The target is a bacterial Pleckstrin homology domain-containing protein from Acetobacteraceae.

Target sequence: MLGKLLGAITGDAGQVRPEELGPRFQEALLPGEAVLAAFRTVRDGFALTDWRLLVTNRQGITGSKTEILSIPYRSIRRFAVEVGGTAELEEELKVWDHGGEPVTLGFRRGGGAAMAAQAVLAQRLRGA

Starting minibinder sequence: MTAFEIALINGKRALYAAGAEVLTLETNEKEATVKAEFLLNGEDAELNASVKDNTLAIVVEIH

Here is the predicted structure of the unmutated complex.
Amino acid sequence: MLGKLLGAITGDAGQVRPEELGPRFQEALLPGEAVLAAFRTVRDGFALTDWRLLVTNRQGITGSKTEILSIPYRSIRRFAVEVGGTAELEEELKVWDHGGEPVTLGFRRGGGAAMAAQAVLAQRLRGA
Amino acid sequence: MTAFEIALINGKRALYAAGAEVLTLETNEKEATVKAEFLLNGEDAELNASVKDNTLAIVVEIH
């Protein structure tokens, strides 16, 4: 039950420059790893790199702890995007790896960010 | 654009982004659904695109 919340990013993510994802994210990148698209909310962020989806969450009352989830593109067997005209919660990307429950990424409506992230993901799956 | 046209255009764009070798394409204009079977890196895959209640959904599964 609570596992779905752990795999979810609160909606309203907007596209940002990779350096805006914070130092814990930067530490997680491998030398030479390219970030193709980056997104964040106040507490959370994620990036599509040249070989994986990288998701960060800040936890705790002060946000002093950070979880980092790494999903190599080759582990992805299903992904889904929903885009609605009327509600921000309908702009979501869901990604399933071998673990069963999806990672759900919510985007700020109206910017096309969900479809942009989907396009990057599809292109990287082709090249994986 | 109609719901079907939105589903079709966006479904085709997703297939293009994936570099898909499309094997079959099934559409239902009344239900505004598009289903494609394709090869992705030599693996069988399926795309389903639909519009319902002003919400576009695209689901891709690799078998």

All structures and outcomes described here are a model's predictions, plausible but untested by experiment.

Round 1 made the change V60M in the binder's fourth strand, where valine shared a backbone hydrogen bond with target F79 and rested against it. Predicted binding was about the same, so the starting design remained the current lead. Methionine kept both contacts, and its extra length apparently added little.

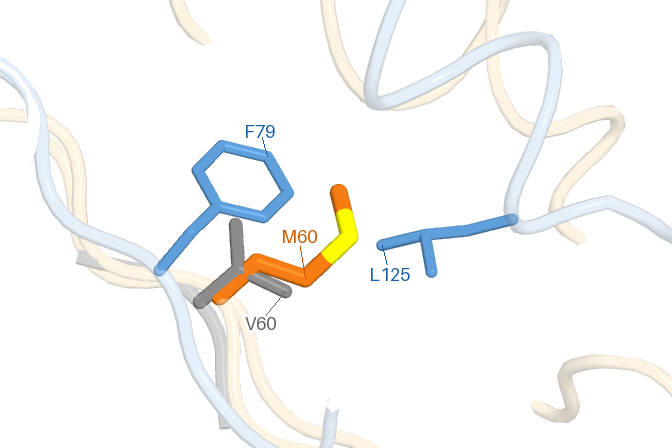
V60M beside target F79 and L125, with the old side chain in gray, the new one in orange and target residues in blue. Only one of the repeated predictions is pictured each time, with dashes for its possible hydrogen bonds; the text counts only contacts that most of the models share.

Round 2 tried I62Y farther along that strand, where isoleucine lay against target R77 and paired with its backbone. The result was a predicted loss. The variant could not be placed reliably on the target, perhaps because the ring was too bulky for this site.

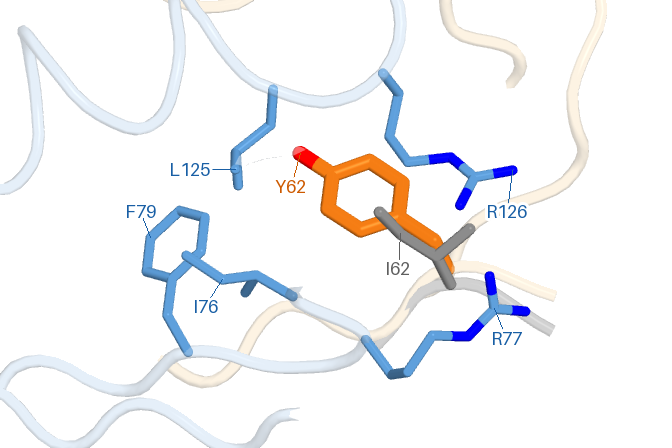
I62Y with target I76, R77, F79, L125 and R126.

Round 3 combined A14L, E43W and I62R. In the binder's first helix, A14 had grazed target Q118 and A122, while E43 in the third strand formed a salt bridge with target R77, also the partner of I62. This variant was expected to be a much weaker binder. No dependable binding geometry emerged. Removing an acid and adding a positive charge near R77 may have been unfavorable, though no single change could be blamed.

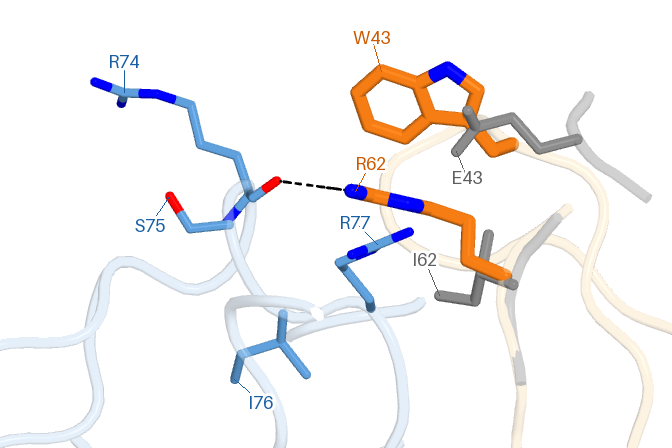
I62R and E43W with target R74, S75, I76 and R77.

In round 4, A17V enlarged a first-helix alanine that lightly touched target A119, A122, Q123 and R126. A predicted loss followed. The modelled complex was too uncertain to explain it, although valine, which branches close to the backbone, generally suits helices poorly.

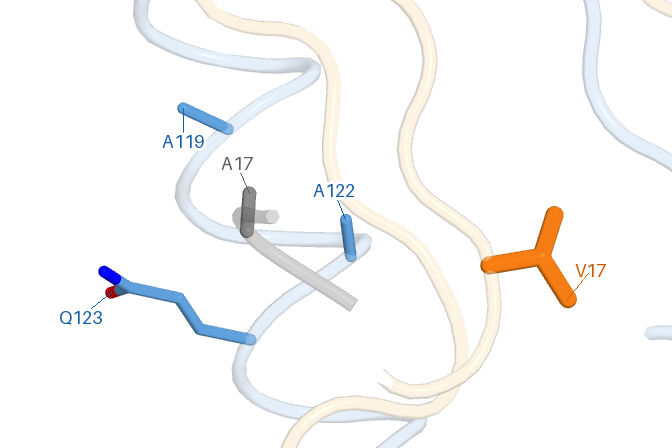
A17V, overlaid on the earlier design's pose, near target A119, A122 and Q123.

Round 5 returned to the isoleucine lying against target R77, this time with I62D. The predicted loss was large, and the binder's placement was unresolved. An acid might seem a natural partner for arginine, but aspartate probably could not replace the nonpolar contact that isoleucine supplied.

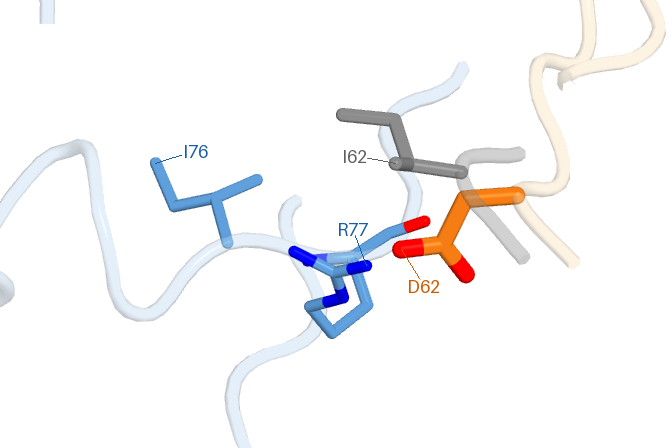
I62D, superimposed on the earlier design's pose, beside target I76 and R77.

Round 6 changed three fourth-strand neighbors with I58M, V59W and V60M. I58 had contacted target V81 and M115, V59 target R78 and A80, and V60 target F79. Expected binding hardly moved, and the changes were set aside. M58 traded target M115 for Q118, the other two kept their partners, and binder L56 gained side-chain contact with target V83. The backbone pairing survived, which may explain the tolerance.

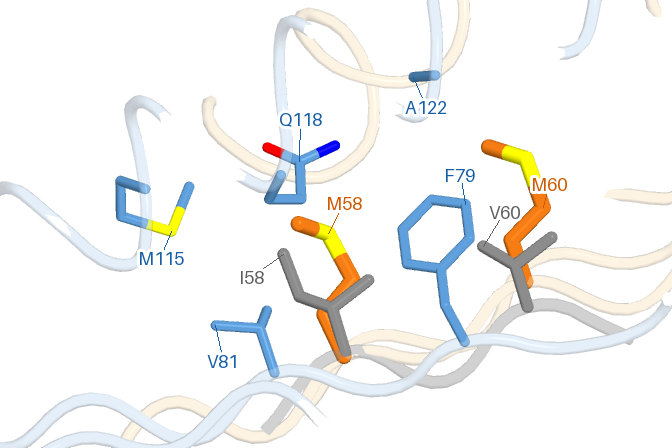
I58M and V60M among target F79, V81, M115, Q118 and A122.

Round 7 used E43Y to replace the binder glutamate that formed a salt bridge with target R77. The model predicted a weaker binder. It gave no trustworthy structure for the complex, but loss of the charge pair was a plausible cause.

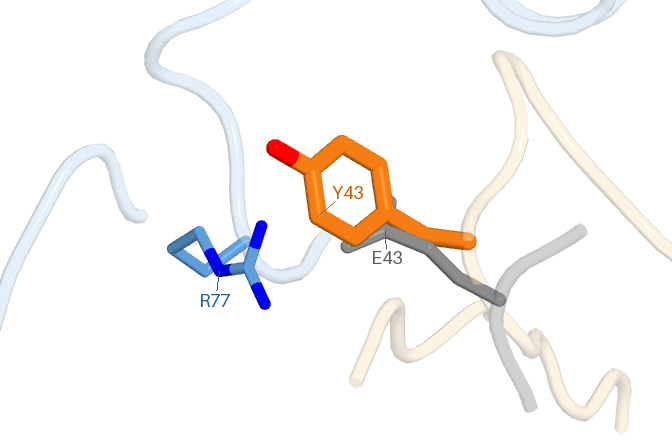
E43Y next to target R77.

Round 8 brought together Y16W, L40D and N54T. Binder Y16 in the first helix had no consistent partner, L40 in the second strand leaned on target L125 and R126, and loop residue N54 shared a backbone hydrogen bond with target G85. Together they gave a large predicted loss, with no well-defined complex. Putting a charge against L125 was a reasonable suspect, but its effect was not isolated.

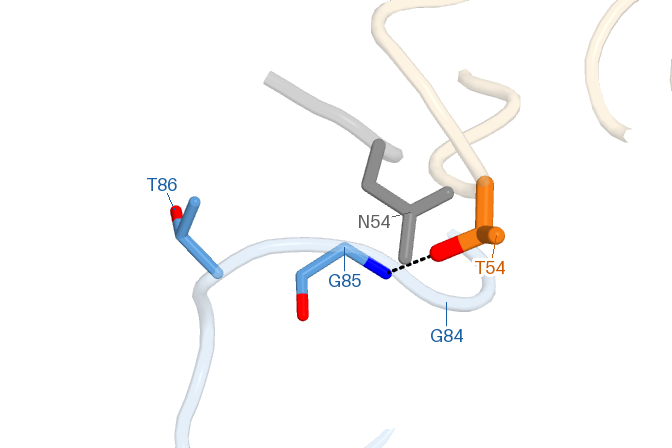
N54T alongside target G84, G85 and T86.

Round 9 introduced A18L in the first helix, where alanine only brushed target A122 and R126. It produced a large predicted gain and became the current lead. Leucine settled against target A122 and L125, probably covering a nonpolar patch that alanine was too short to fill. Elsewhere, binder L56 gained packing with target V83, while binder L40 and N41 stopped pressing against target R126.

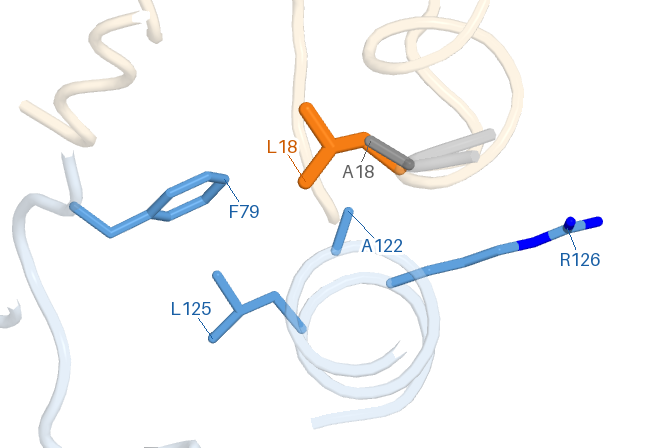
A18L with target F79, A122, L125 and R126.

With L18 carried forward, round 10 tested N41I in a binder loop, where asparagine hydrogen-bonded to the backbone of target L125 and R126. A much weaker binder was expected. Isoleucine touched R126, but the hydrogen bonds were gone and binder L18 lost contact with L125. The amide likely provided an anchor that a hydrocarbon could not.

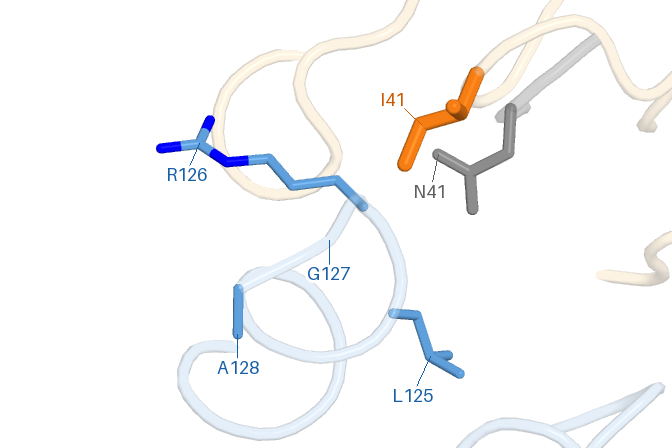
N41I near target L125, R126, G127 and A128.

Round 11 shortened the binder side chain resting on target R77 through I62V. This brought a predicted loss. Valine retained both the backbone bond and the packing, so the contacts offered no clear explanation; it may simply have buried less surface.

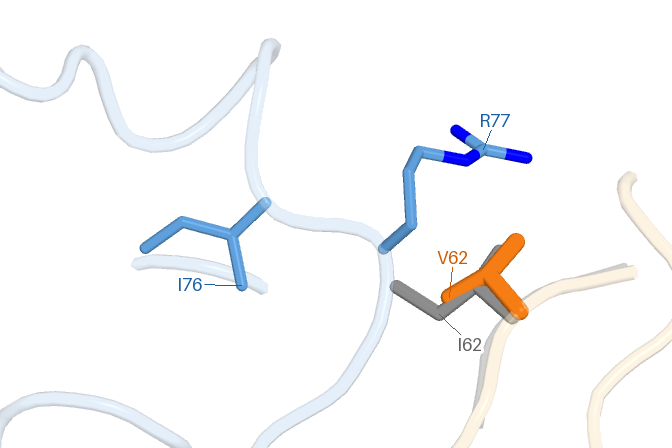
I62V beside target I76 and R77.

In round 12, V60Y put an aromatic ring in place of the valine paired with target F79. Predicted binding fell sharply. Tyrosine kept F79 and added a hydrogen bond to target Q118, yet binder L18 and L40 both lost target L125 and picked up R126. The ring seemed to disturb nonpolar packing that was worth more than the new bonds.

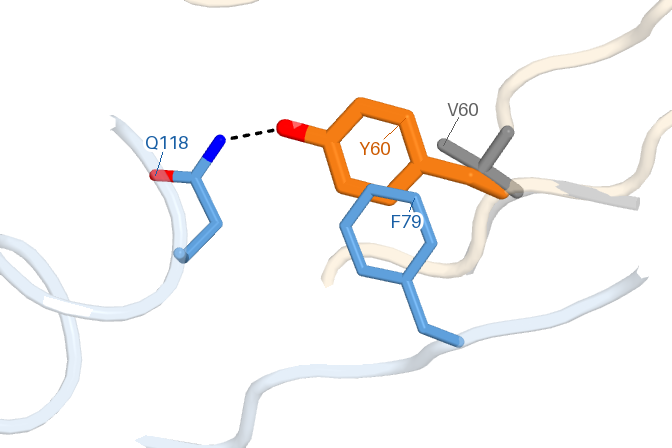
V60Y with target F79 and Q118.

Round 13 made A17D at the helix alanine that skimmed target A119, A122, Q123 and R126. The variant was expected to be a stronger binder and took over as the current lead. Aspartate lay against Q123 and hydrogen-bonded to it. Since valine had fared poorly here in the starting design, the benefit probably came from the polar partnership rather than added size.

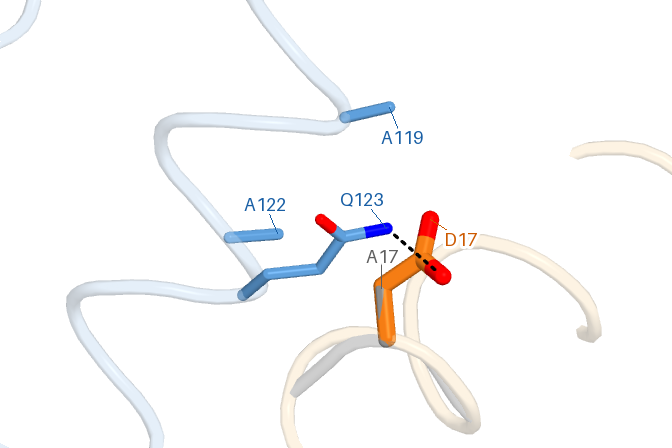
A17D near target A119, A122 and Q123.

Round 14 tried A57K in the fourth strand, where alanine made only glancing contact with target V81 and E82. Neither gain nor loss was predicted, and alanine stayed. Lysine remained just as peripheral and formed no salt bridge with E82, suggesting that a nearby opposite charge was not enough.

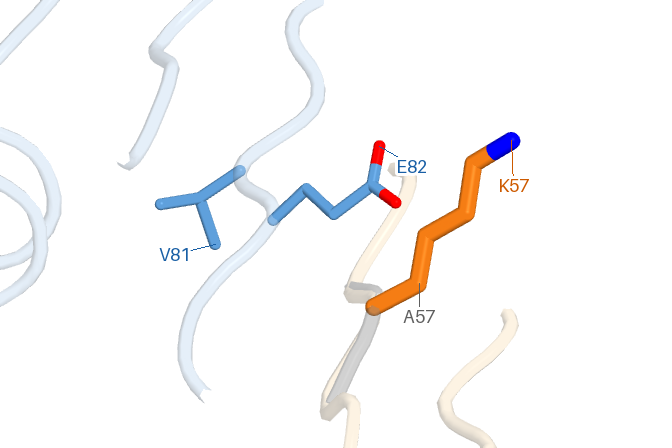
A57K alongside target V81 and E82.

Round 15 joined A14T, Y16D and N54G. Binder A14 had been in faint contact with target Q118 and A122, as had Y16 with target R126, while N54 bonded through its backbone to target G85. The set yielded a predicted gain, and all three changes entered the current lead. T14 hydrogen-bonded to Q118, D16 stayed marginal, and G54 kept the backbone bond. Binder D17 also reached target A122, L18 reached target F79, and N41 bonded to the backbone of target G127. The helix may have seated more closely, but the credit could not be divided among the changes.

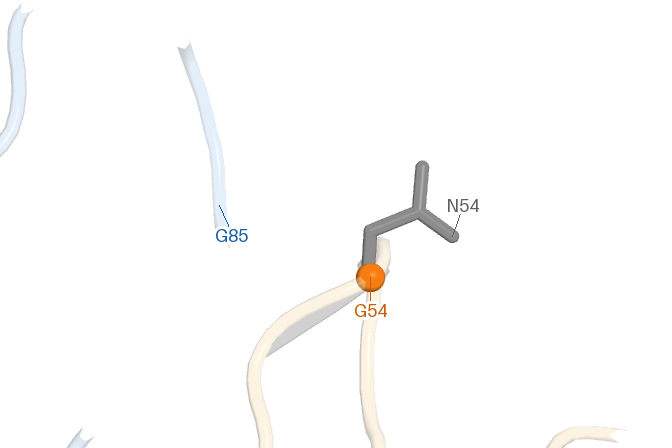
N54G next to target G85.

Round 16 applied A57V, V60W and I62E to the fourth strand, where the old residues respectively grazed target V81 and E82, paired with target F79, and paired with target R77. The outcome was a large predicted loss. V57 met E82, W60 spread across target residues I76 to F79 and L125, and E62 formed a salt bridge with R77. However, binder E43 lost its own bridge to R77, L18 lost F79, and N41 lost its bond to target G127. The new contacts probably displaced more useful ones.

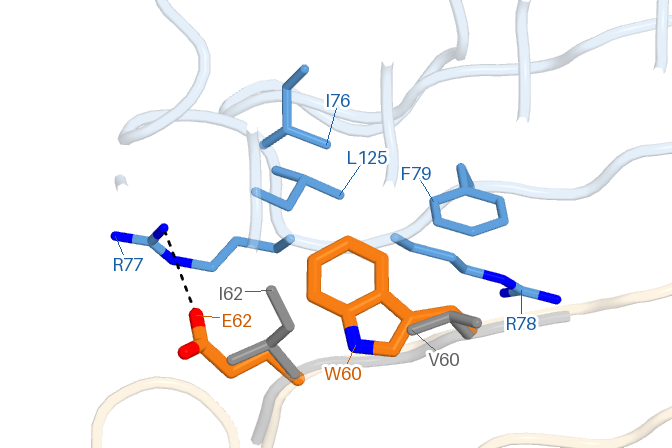
V60W and I62E among target I76, R77, R78, F79 and L125.

In round 17, G54A added a methyl group to the binder loop residue bonded to target G85. Predicted binding was essentially unchanged, and glycine was retained. Alanine made the same backbone bond, which apparently did not require glycine's flexibility.

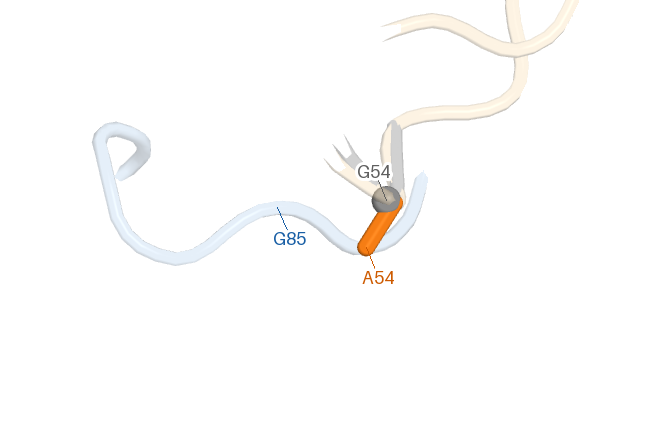
G54A beside target G85.

Round 18 removed a fourth-strand charge with E61Q, at a glutamate that by then only brushed target R77 and R78. The variant was expected to bind about as well as the current lead and was not adopted. Glutamine bonded to the backbone of R77 and lay against R78, contacts that perhaps just offset the lost charge attraction.

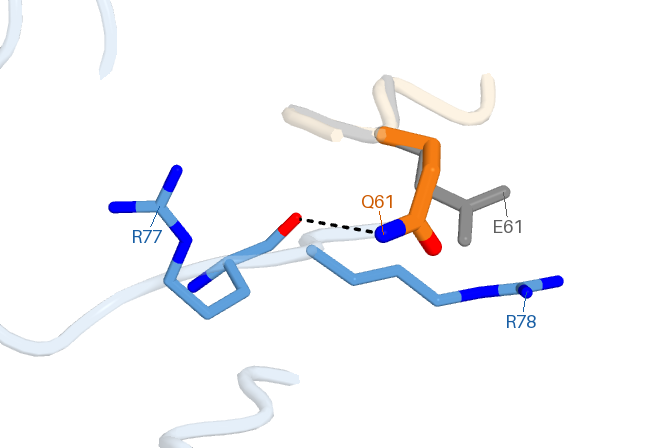
E61Q with target R77 and R78.

Round 19 made L18E at the helix leucine nestled against target F79, A122 and L125. A far weaker binder was predicted. No reliable complex was obtained, consistent with the cost of burying a charge in a nonpolar patch.

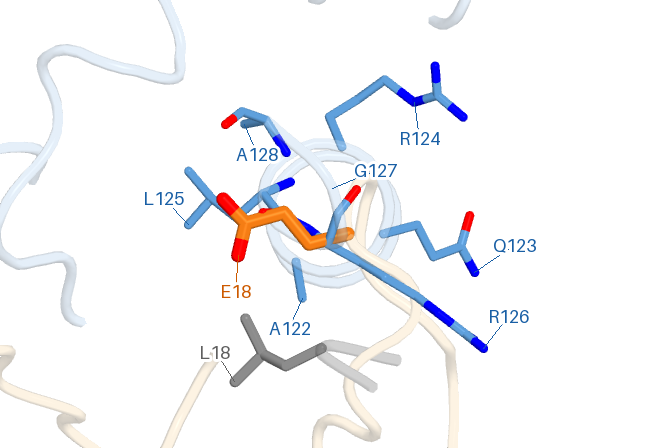
L18E, overlaid on the earlier design's pose, near target residues A122 to A128.

The best design overall was the lead from round 15, carrying A14T, Y16D, A17D, A18L and N54G. It was expected to be a much stronger binder than the starting design, and its interface was modelled with confidence.

Final sequence: MTAFEIALINGKRTLDDLGAEVLTLETNEKEATVKAEFLLNGEDAELNASVKDGTLAIVVEIH

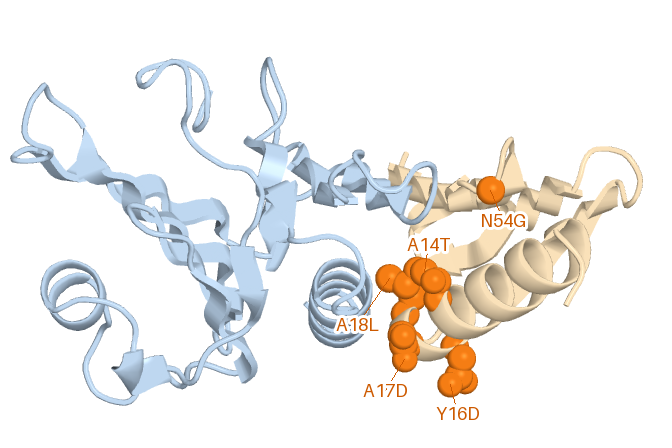
The whole final complex, with the target in pale blue, the binder in pale orange and side chains that differ from the start as orange spheres.

Against this target, the predictions favored a binder strand paired backbone to backbone with the target's, through binder L56, I58, V60 and I62 opposite target V83, V81, F79 and R77. Isoleucine was the best residue tried at binder position 62. Position 60 accepted valine or methionine, whereas variants with an aromatic ring there fared badly. Positions 54, 57, 58, 59 and 61 tolerated some substitution.

Beside that strand, the predictions favored a binder helix matched to the target's helix: leucine at 18 for the nonpolar patch of target F79, A122 and L125, aspartate at 17 for target Q123, and possibly threonine at 14 for target Q118. They also favored keeping the amide of binder N41 for the target's backbone and the acid of binder E43 for target R77. The changes to avoid were an acid at 18 or 62, and perhaps at 40, valine at 17, and bulky side chains that made new contacts at the expense of established ones.